# Fitting a nanobody to a PilZ domain-containing protein

How do you hold on to a surface made largely of hydrocarbon, with a few polar groups set into it? Nonpolar side chains can shield one another from water, but their shapes have to agree, and a polar group that becomes buried needs a new hydrogen-bond partner. That was the problem posed by our target, a PilZ domain-containing protein from Reinekea. Every structure here was computed, and every verdict on binding was drawn from those models, with nothing measured.

The target sequence, possibly one domain of the protein, was: MDDDQRQHPRTPIKMIVQMTLDQGQGLRVETRDISNGGIGIHRPTTPVTDWCVGMKVQAKIVGLPIEGPELTLSVVNISAARIGLKIL

The starting nanobody was: QVQLQESGGGLVQAGGSLRLSCTVSGRIFSNGIMGWFRQAAGKGREFVAAMSWSDGNTYHTDSVKGRFTISKDSAKNTMYLQMNSLKPEDTAVYYCAHGVPLNARRGQFLYLNWGQGTQVTVSS

The two are predicted to dock like this:
Amino acid sequence: MDDDQRQHPRTPIKMIVQMTLDQGQGLRVETRDISNGGIGIHRPTTPVTDWCVGMKVQAKIVGLPIEGPELTLSVVNISAARIGLKIL
Amino acid sequence: QVQLQESGGGLVQAGGSLRLSCTVSGRIFSNGIMGWFRQAAGKGREFVAAMSWSDGNTYHTDSVKGRFTISKDSAKNTMYLQMNSLKPEDTAVYYCAHGVPLNARRGQFLYLNWGQGTQVTVSS
């Protein structure tokens, strides 16, 4: 898919996301890109959970001078290196 | 790397005007937002005004609506804040910021890059 034709273009951005999984487990991951309505993360190298499409997580972008918003994310694609998350 | 530099702050009497400038070094994202924030002594940083870079939509906090106007000069990569009818309550360090939408329909933006700030002091 050509980025110029996307309604919500992806911006390469490296930020730390604090995630809370369904069972309350905390996970810190690094973003790869951000768009309006979506976040791409680098797939963690140490498996903490079995990622699946439709899986929901709570998240907050951390390390900012101003605290980021609380987000609910849903997994929409999974690859060897990247996990795509929709902002609900 | 986006770097931001504010200018135009200073001391002004109540009722006066100032125009702040924010010059952007680097590329403003096509879907980006540019904003002005302010921080009074001993208080948190508060939103003042913002402009969506691609569509030009503007936003203002209620306390400045009608008095402050945000604008841009795309050829100069510069955003402006025209501040009229200034009040002592407007005294603060003013910051420009550059960011991206997280969820624009809900007004959720992420401000990634910040300037060093410029002092505005309004005397009574």

Numbering runs sequentially along each chain and follows no antibody scheme.

In the starting model, the binder's CDR3 loop made most of the contacts. Its Leu102 nestled among target Ile34, Ile61, Pro69 and Ile87, while its Val100, Leu110 and Leu112 covered more nonpolar surface. Binder Pro101 and Ala104 met target Asn36. To either side, CDR1 reached target Pro9 and Thr11, and framework residues Arg45 and Trp114 met target Ile66. This design began as the current lead, on which each mutant was built and against which it was judged.

## Pro101 to Tyr

Changing binder Pro101 to Tyr was predicted to make binding worse. The proline had rested against target Asn36, but the mutant could not be placed reliably. Tyrosine both adds a large ring and frees the backbone, so either bulk or altered loop shape could have been responsible.

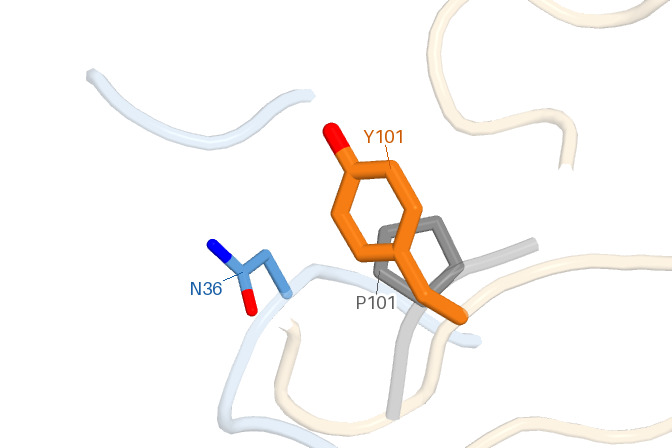
Pro101 to Tyr is shown beside target Asn36, with the old side chain gray, the new one orange and the target blue. Dashes in these pictures mark polar contacts in a single prediction; the text goes by what most predictions agree on, which may be fewer bonds.

## Phe29 to Ser and Arg106 to Val

With Phe29 to Ser in CDR1 and Arg106 to Val in CDR3, predicted binding was essentially unchanged. Phe29 had leaned on target Thr11, and Arg106 had grazed target Leu88. Neither replacement kept a stable contact, and binder Val100 also left target Ile13. These contacts seemed dispensable in this combination.

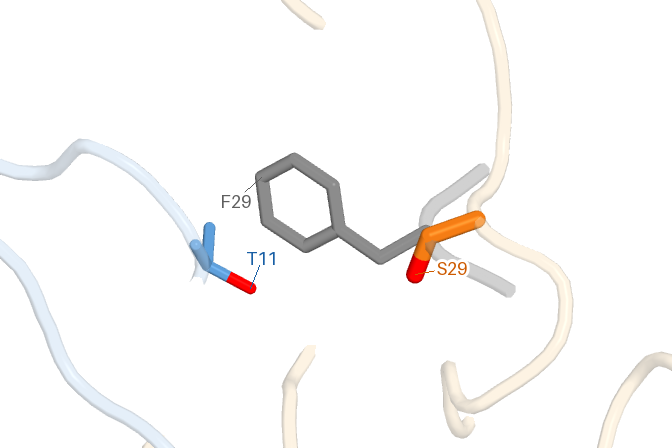
Phe29 to Ser is shown near target Thr11.

## Leu102 to Trp and Ala104 to Ser

The mutant combining Leu102 to Trp with Ala104 to Ser was predicted to bind far worse, and its position became uncertain. Besides filling its nonpolar pocket, Leu102 had formed a backbone-to-backbone hydrogen bond with target Gly37. The backbone of Ala104 had bonded to target Asn36. An indole may have crowded the pocket, although the pair could not establish that.

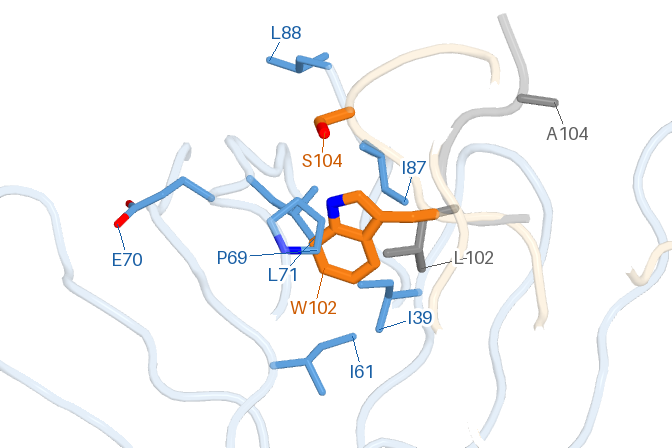
Leu102 to Trp and Ala104 to Ser are overlaid on the earlier pose, near target Ile61, Pro69 and Ile87.

## Phe29 to Ser and Asn103 to Asp

Predicted binding became far worse with Phe29 to Ser and Asn103 to Asp. The originals had met target Thr11 and, lightly, target Asn36, whereas the mutant found no dependable position. Since Ser29 had been tolerated in another pair, suspicion fell on the aspartate, whose charge would be costly to remove from water.

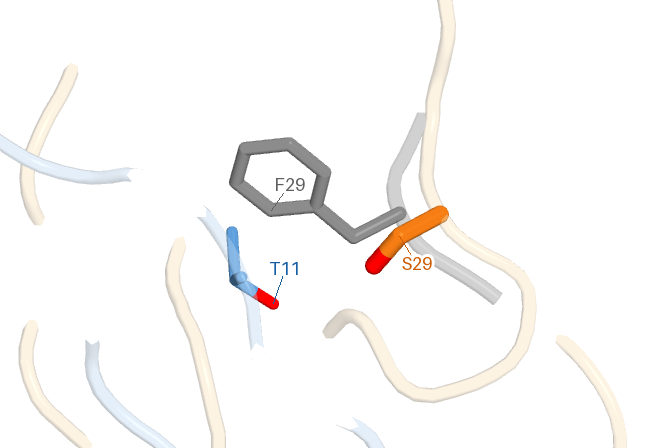
Phe29 to Ser is overlaid on the earlier pose, beside target Thr11.

## Ser30 to Asp and Ala104 to Tyr

Ser30 to Asp together with Ala104 to Tyr gave worse predicted binding. Binder Ser30 had only brushed target Pro9, while Ala104 had supplied its backbone bond to target Asn36. The new placement was too uncertain to distinguish the effect of a charge in CDR1 from that of a large ring in CDR3.

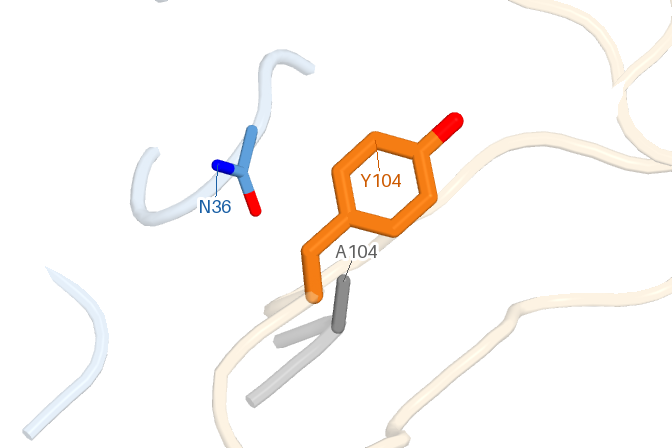
Ala104 to Tyr is shown beside target Asn36.

## Pro101 to Leu and Asn103 to Gly

Pairing Pro101 to Leu with Asn103 to Gly produced a mutant expected to bind far worse. Both original residues had adjoined target Asn36, and no trustworthy arrangement replaced theirs. Removing a proline and adding a glycine may have left the loop too flexible on either side of binder Leu102.

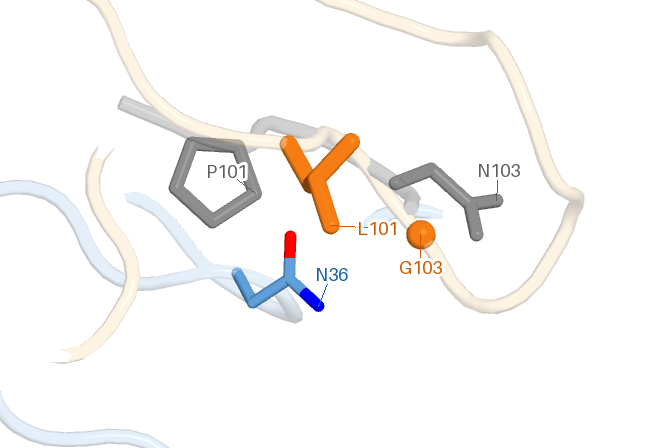
Pro101 to Leu and Asn103 to Gly are shown with target Asn36.

## Ser30 to Met and Leu112 to Val

For Ser30 to Met with Leu112 to Val, the prediction was far worse binding, without a settled pose. Binder Ser30 had been marginal at target Pro9, but Leu112 had covered target Ile13 and Met15. The shorter valine might not have reached them, though the methionine could also have mattered.

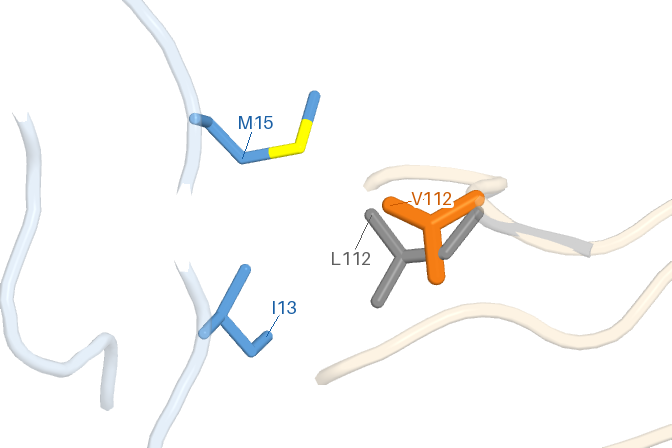
Leu112 to Val is overlaid on the earlier pose, beside target Ile13 and Met15.

## Leu102 to Lys and Leu112 to Pro

Leu102 to Lys plus Leu112 to Pro was also predicted to bind far worse, with no reliable placement. Both binder leucines had lain against nonpolar target residues. Lysine would bring a charge into the pocket around target Ile61 and Ile87, and proline would restrict the backbone near target Ile13 and Met15. Either could have disrupted the fit.

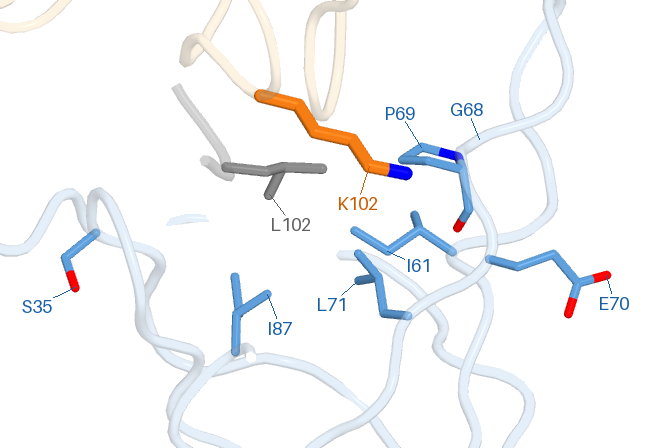
Leu102 to Lys is overlaid on the earlier pose, among target Ile61, Pro69 and Ile87.

## Leu110 to Phe

On its own, Leu110 to Phe made predicted binding far worse. The binder's leucine had fitted against target Ile61 and Leu64, whereas the mutant could not be positioned with confidence. Both side chains are hydrophobic, which suggested that this patch distinguished a branched chain from a larger, flat ring.

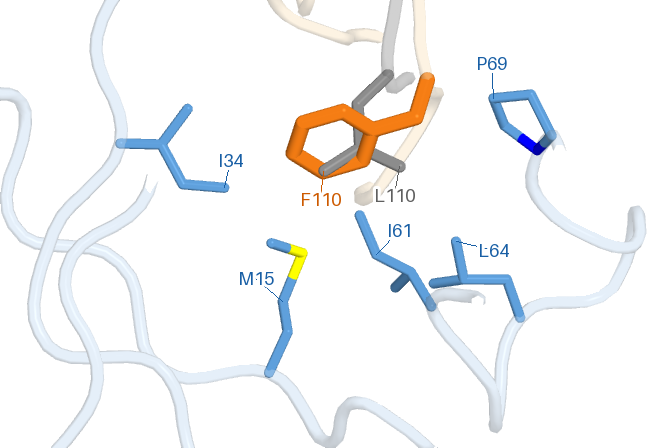
Leu110 to Phe is shown among target Met15, Ile61 and Leu64.

## Ser30 to Ile and Asn31 to Trp

The CDR1 substitutions Ser30 to Ile and Asn31 to Trp led to far worse predicted binding. Asn31 had lain against target Pro9, with Ser30 at its fringe, and the mutant's pose was unresolved. Tryptophan can stack well on proline, but perhaps there was no room here for so much added bulk.

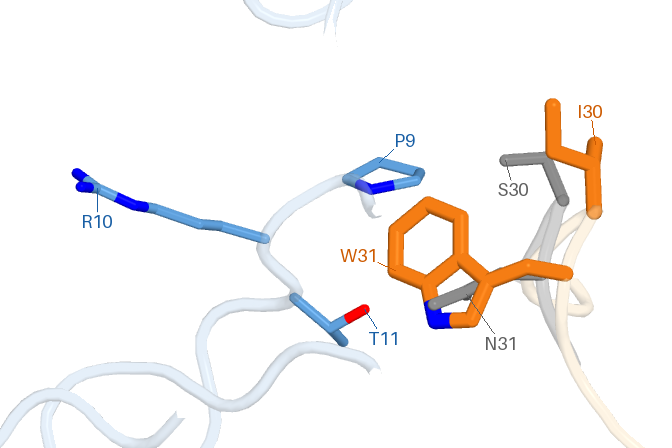
Ser30 to Ile and Asn31 to Trp are overlaid on the earlier pose, near target Pro9, Arg10 and Thr11.

## Leu112 to Val

Leu112 to Val alone was predicted to bind far worse and again left the placement uncertain. This substitution was therefore sufficient for a large loss without Met30. Valine is one carbon shorter and branches closer to the backbone, so it probably could not reproduce leucine's fit against target Ile13 and Met15.

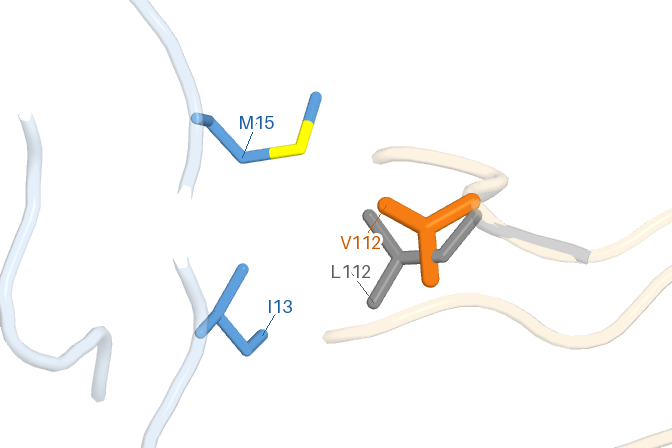
Leu112 to Val is overlaid on the earlier pose, with target Ile13 and Met15.

## Pro101 to Ile and Ala104 to Ser

Pro101 to Ile with Ala104 to Ser was predicted to bind far better, and this mutant became the current lead. Binder Ile101 still rested on target Asn36. Ser104 kept the backbone bond to that asparagine and added a hydrogen bond, as a small hydroxyl beside an amide can.

Nearby, binder Val100 moved from target Ile13 to Ile34, and binder Leu112 exchanged target Met15 for Leu64. The gain may have come from the new bond, the reseated loop or both, and neither substitution was tested alone.

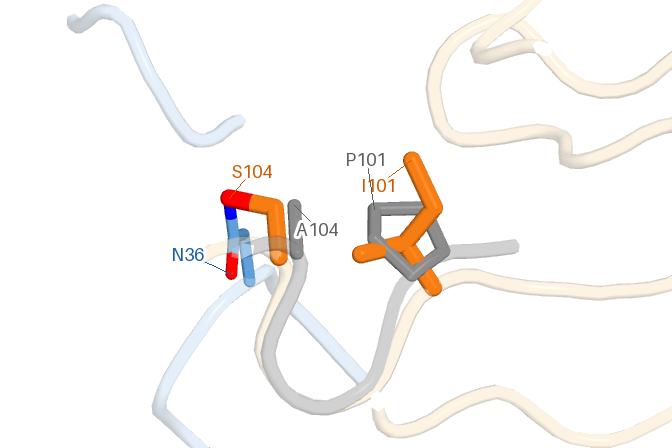
Pro101 to Ile and Ala104 to Ser are shown beside target Asn36.

## Met34 to Leu

Changing the binder's Met34 to Leu improved predicted binding, and the substitution was carried forward. Neither side chain at this CDR1 position made a lasting target contact, yet binder Val100 regained target Ile13. The effect was presumably indirect, perhaps through the nanobody's internal packing.

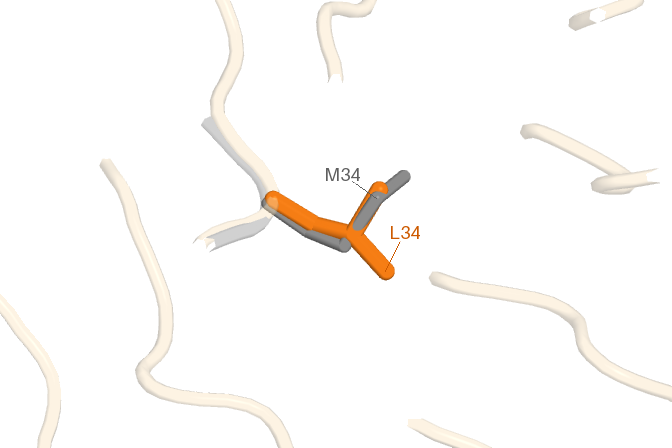
Met34 to Leu is shown, with no target residue close enough to be drawn.

## Ser30 to Arg and Asn103 to Ser

The mutant carrying Ser30 to Arg and Asn103 to Ser was expected to bind better, and it took over as the current lead. Arginine's long chain turned a glancing contact with target Pro9 into a firmer one. Binder Ser103 still skimmed target Asn36 and Gly37, but no longer Ile87 and Leu88.

There were losses too. Binder Asn31 gave up a hydrogen bond to target Thr11, Leu110 left target Met15, and Trp114 left target Pro65. The contacts alone did not explain the improvement.

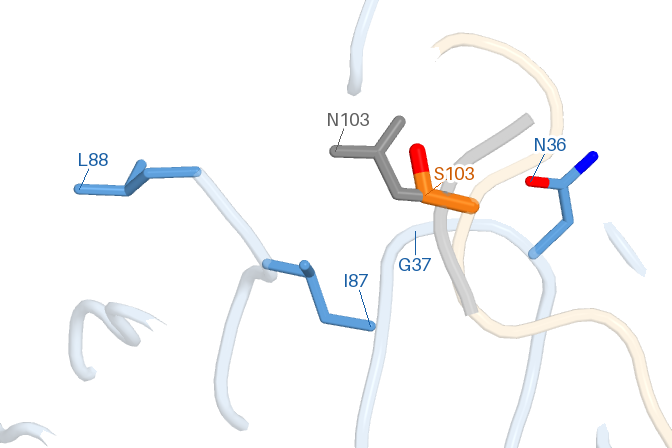
Asn103 to Ser is shown near target Asn36, Gly37, Ile87 and Leu88.

## Arg30 to Gln and Leu102 to Phe

Predicted binding was far worse after Arg30 to Gln and Leu102 to Phe, and no convincing pose emerged. Arg30 had covered target Pro9, while Leu102 had sat among target Ile34, Pro69 and Ile87. A pocket poorly suited to larger residues would fit this result and those with Trp and Lys, but each came with a second substitution.

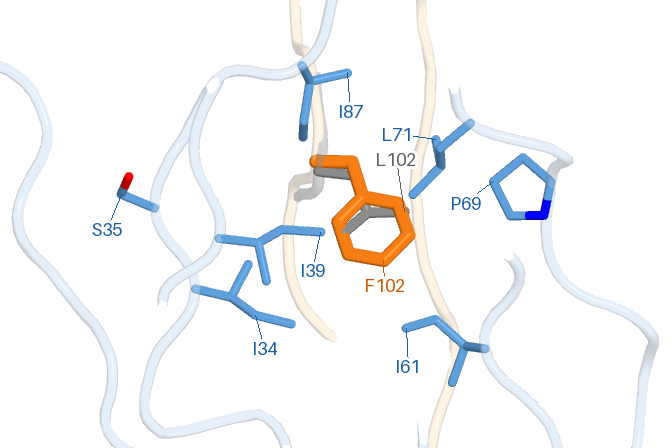
Leu102 to Phe is shown among target Ile34, Ile61, Pro69 and Ile87.

## Gln108 to Val and Leu110 to Tyr

Gln108 to Val combined with Leu110 to Tyr gave far worse predicted binding. Binder Val108 retained the contact with target Pro69. Tyr110 kept target Ile61 and Leu64, reached Met15, Ile66 and Gly68, and hydrogen-bonded to the Ile66 backbone. These added contacts did not account for the loss, though the earlier phenylalanine suggested that a ring fitted poorly here.

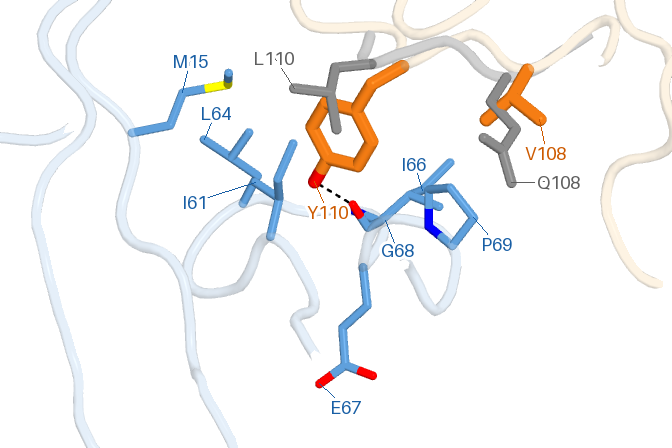
Gln108 to Val and Leu110 to Tyr are shown near target Ile61, Leu64, Ile66 and Pro69.

## Ile101 to Phe and Leu110 to Val

With Ile101 to Phe and Leu110 to Val, the mutant was predicted to bind far worse. Binder Phe101 stayed against target Asn36, and Val110 added target Met15 to Ile61 and Leu64. However, binder Val100 lost target Ile34, and Leu102 lost target Ile87. Either substitution may have unseated the loop from its pocket.

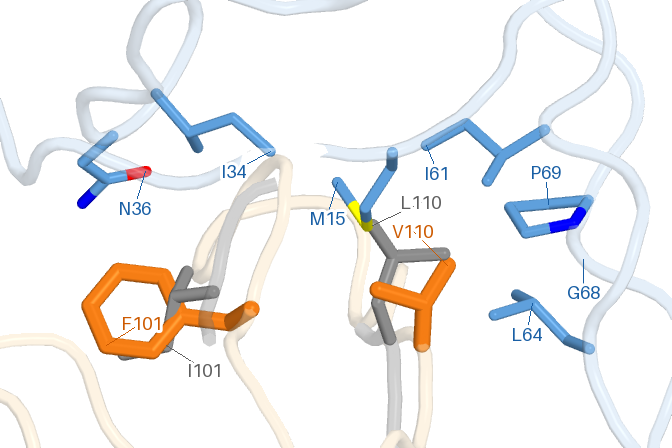
Ile101 to Phe and Leu110 to Val are shown with target Met15, Asn36, Ile61 and Leu64.

## Ser103 to Ile and Arg106 to Asn

Far worse binding was predicted for Ser103 to Ile with Arg106 to Asn, and the pose was doubtful. In the current lead, Arg106 lay against target Leu88 and hydrogen-bonded to its backbone, a reach asparagine might lack. Isoleucine could also have crowded target Asn36 and Gly37, which the serine had just skirted.

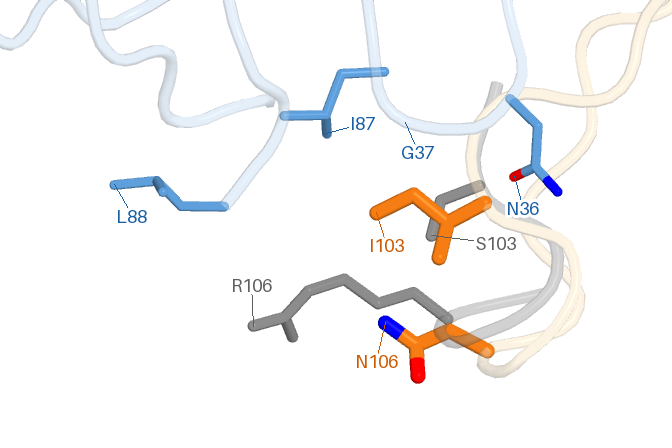
Ser103 to Ile and Arg106 to Asn are shown near target Asn36, Gly37, Ile87 and Leu88.

## Leu110 to Ser

The single substitution Leu110 to Ser made predicted binding far worse and left no credible placement. A small, polar serine would probably leave target Ile61 and Leu64 uncovered. Taken with the Phe, Tyr and Val mutants, this pointed to a need for both leucine's hydrophobicity and its shape.

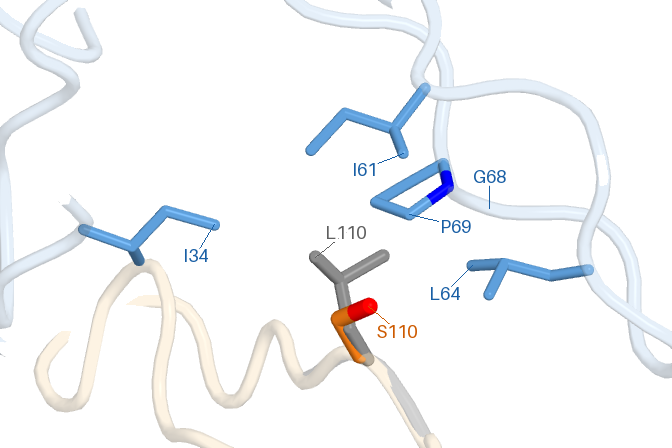
Leu110 to Ser is overlaid on the earlier pose, near target Ile61, Leu64 and Pro69.

## What this target wanted from a binder

The best design carried Ser30 to Arg, Met34 to Leu, Pro101 to Ile, Asn103 to Ser and Ala104 to Ser. It was predicted to bind far better than the start, with a confidently modelled interface.

Its sequence was: QVQLQESGGGLVQAGGSLRLSCTVSGRIFRNGILGWFRQAAGKGREFVAAMSWSDGNTYHTDSVKGRFTISKDSAKNTMYLQMNSLKPEDTAVYYCAHGVILSSRRGQFLYLNWGQGTQVTVSS

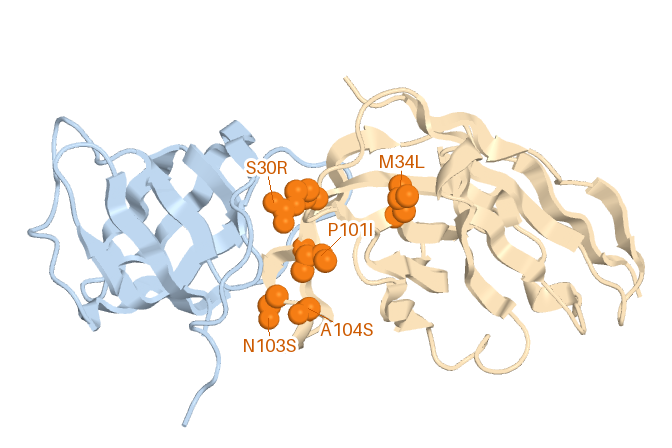
The final complex is shown with the target pale blue, the binder pale orange and the changed side chains as orange spheres.

The predictions favored an aliphatic core in CDR3. Binder Val100 covered target Ile13 and Ile34, and Leu102 sat among target Ile34, Pro69 and Ile87 while bonding to the Gly37 backbone. Binder Leu110 met target Ile61 and Leu64, and Leu112 met target Met15 and Leu64. The evidence for leucine was clearest at 110 and 112, where single substitutions caused large predicted losses.

Beside target Asn36, the models preferred binder Ile101 paired with a small hydrogen-bonding serine at 104. They also favored Ser103 paired with Arg30, whose long chain reached target Pro9, and Leu34 behind the interface. The rim was completed by binder Phe29 on target Thr11, Arg106 on target Leu88, Gln108 on target Pro69, and Arg45 and Trp114 on target Ile66.

The predictions argued against aromatic rings at binder positions 101 and 110, and against shortening Leu110 or Leu112. Less directly, they discouraged bulk or charge at 102 and 103, and a large ring at 104. Across these models, a well-fitting side chain counted for more than one that simply touched more of the target.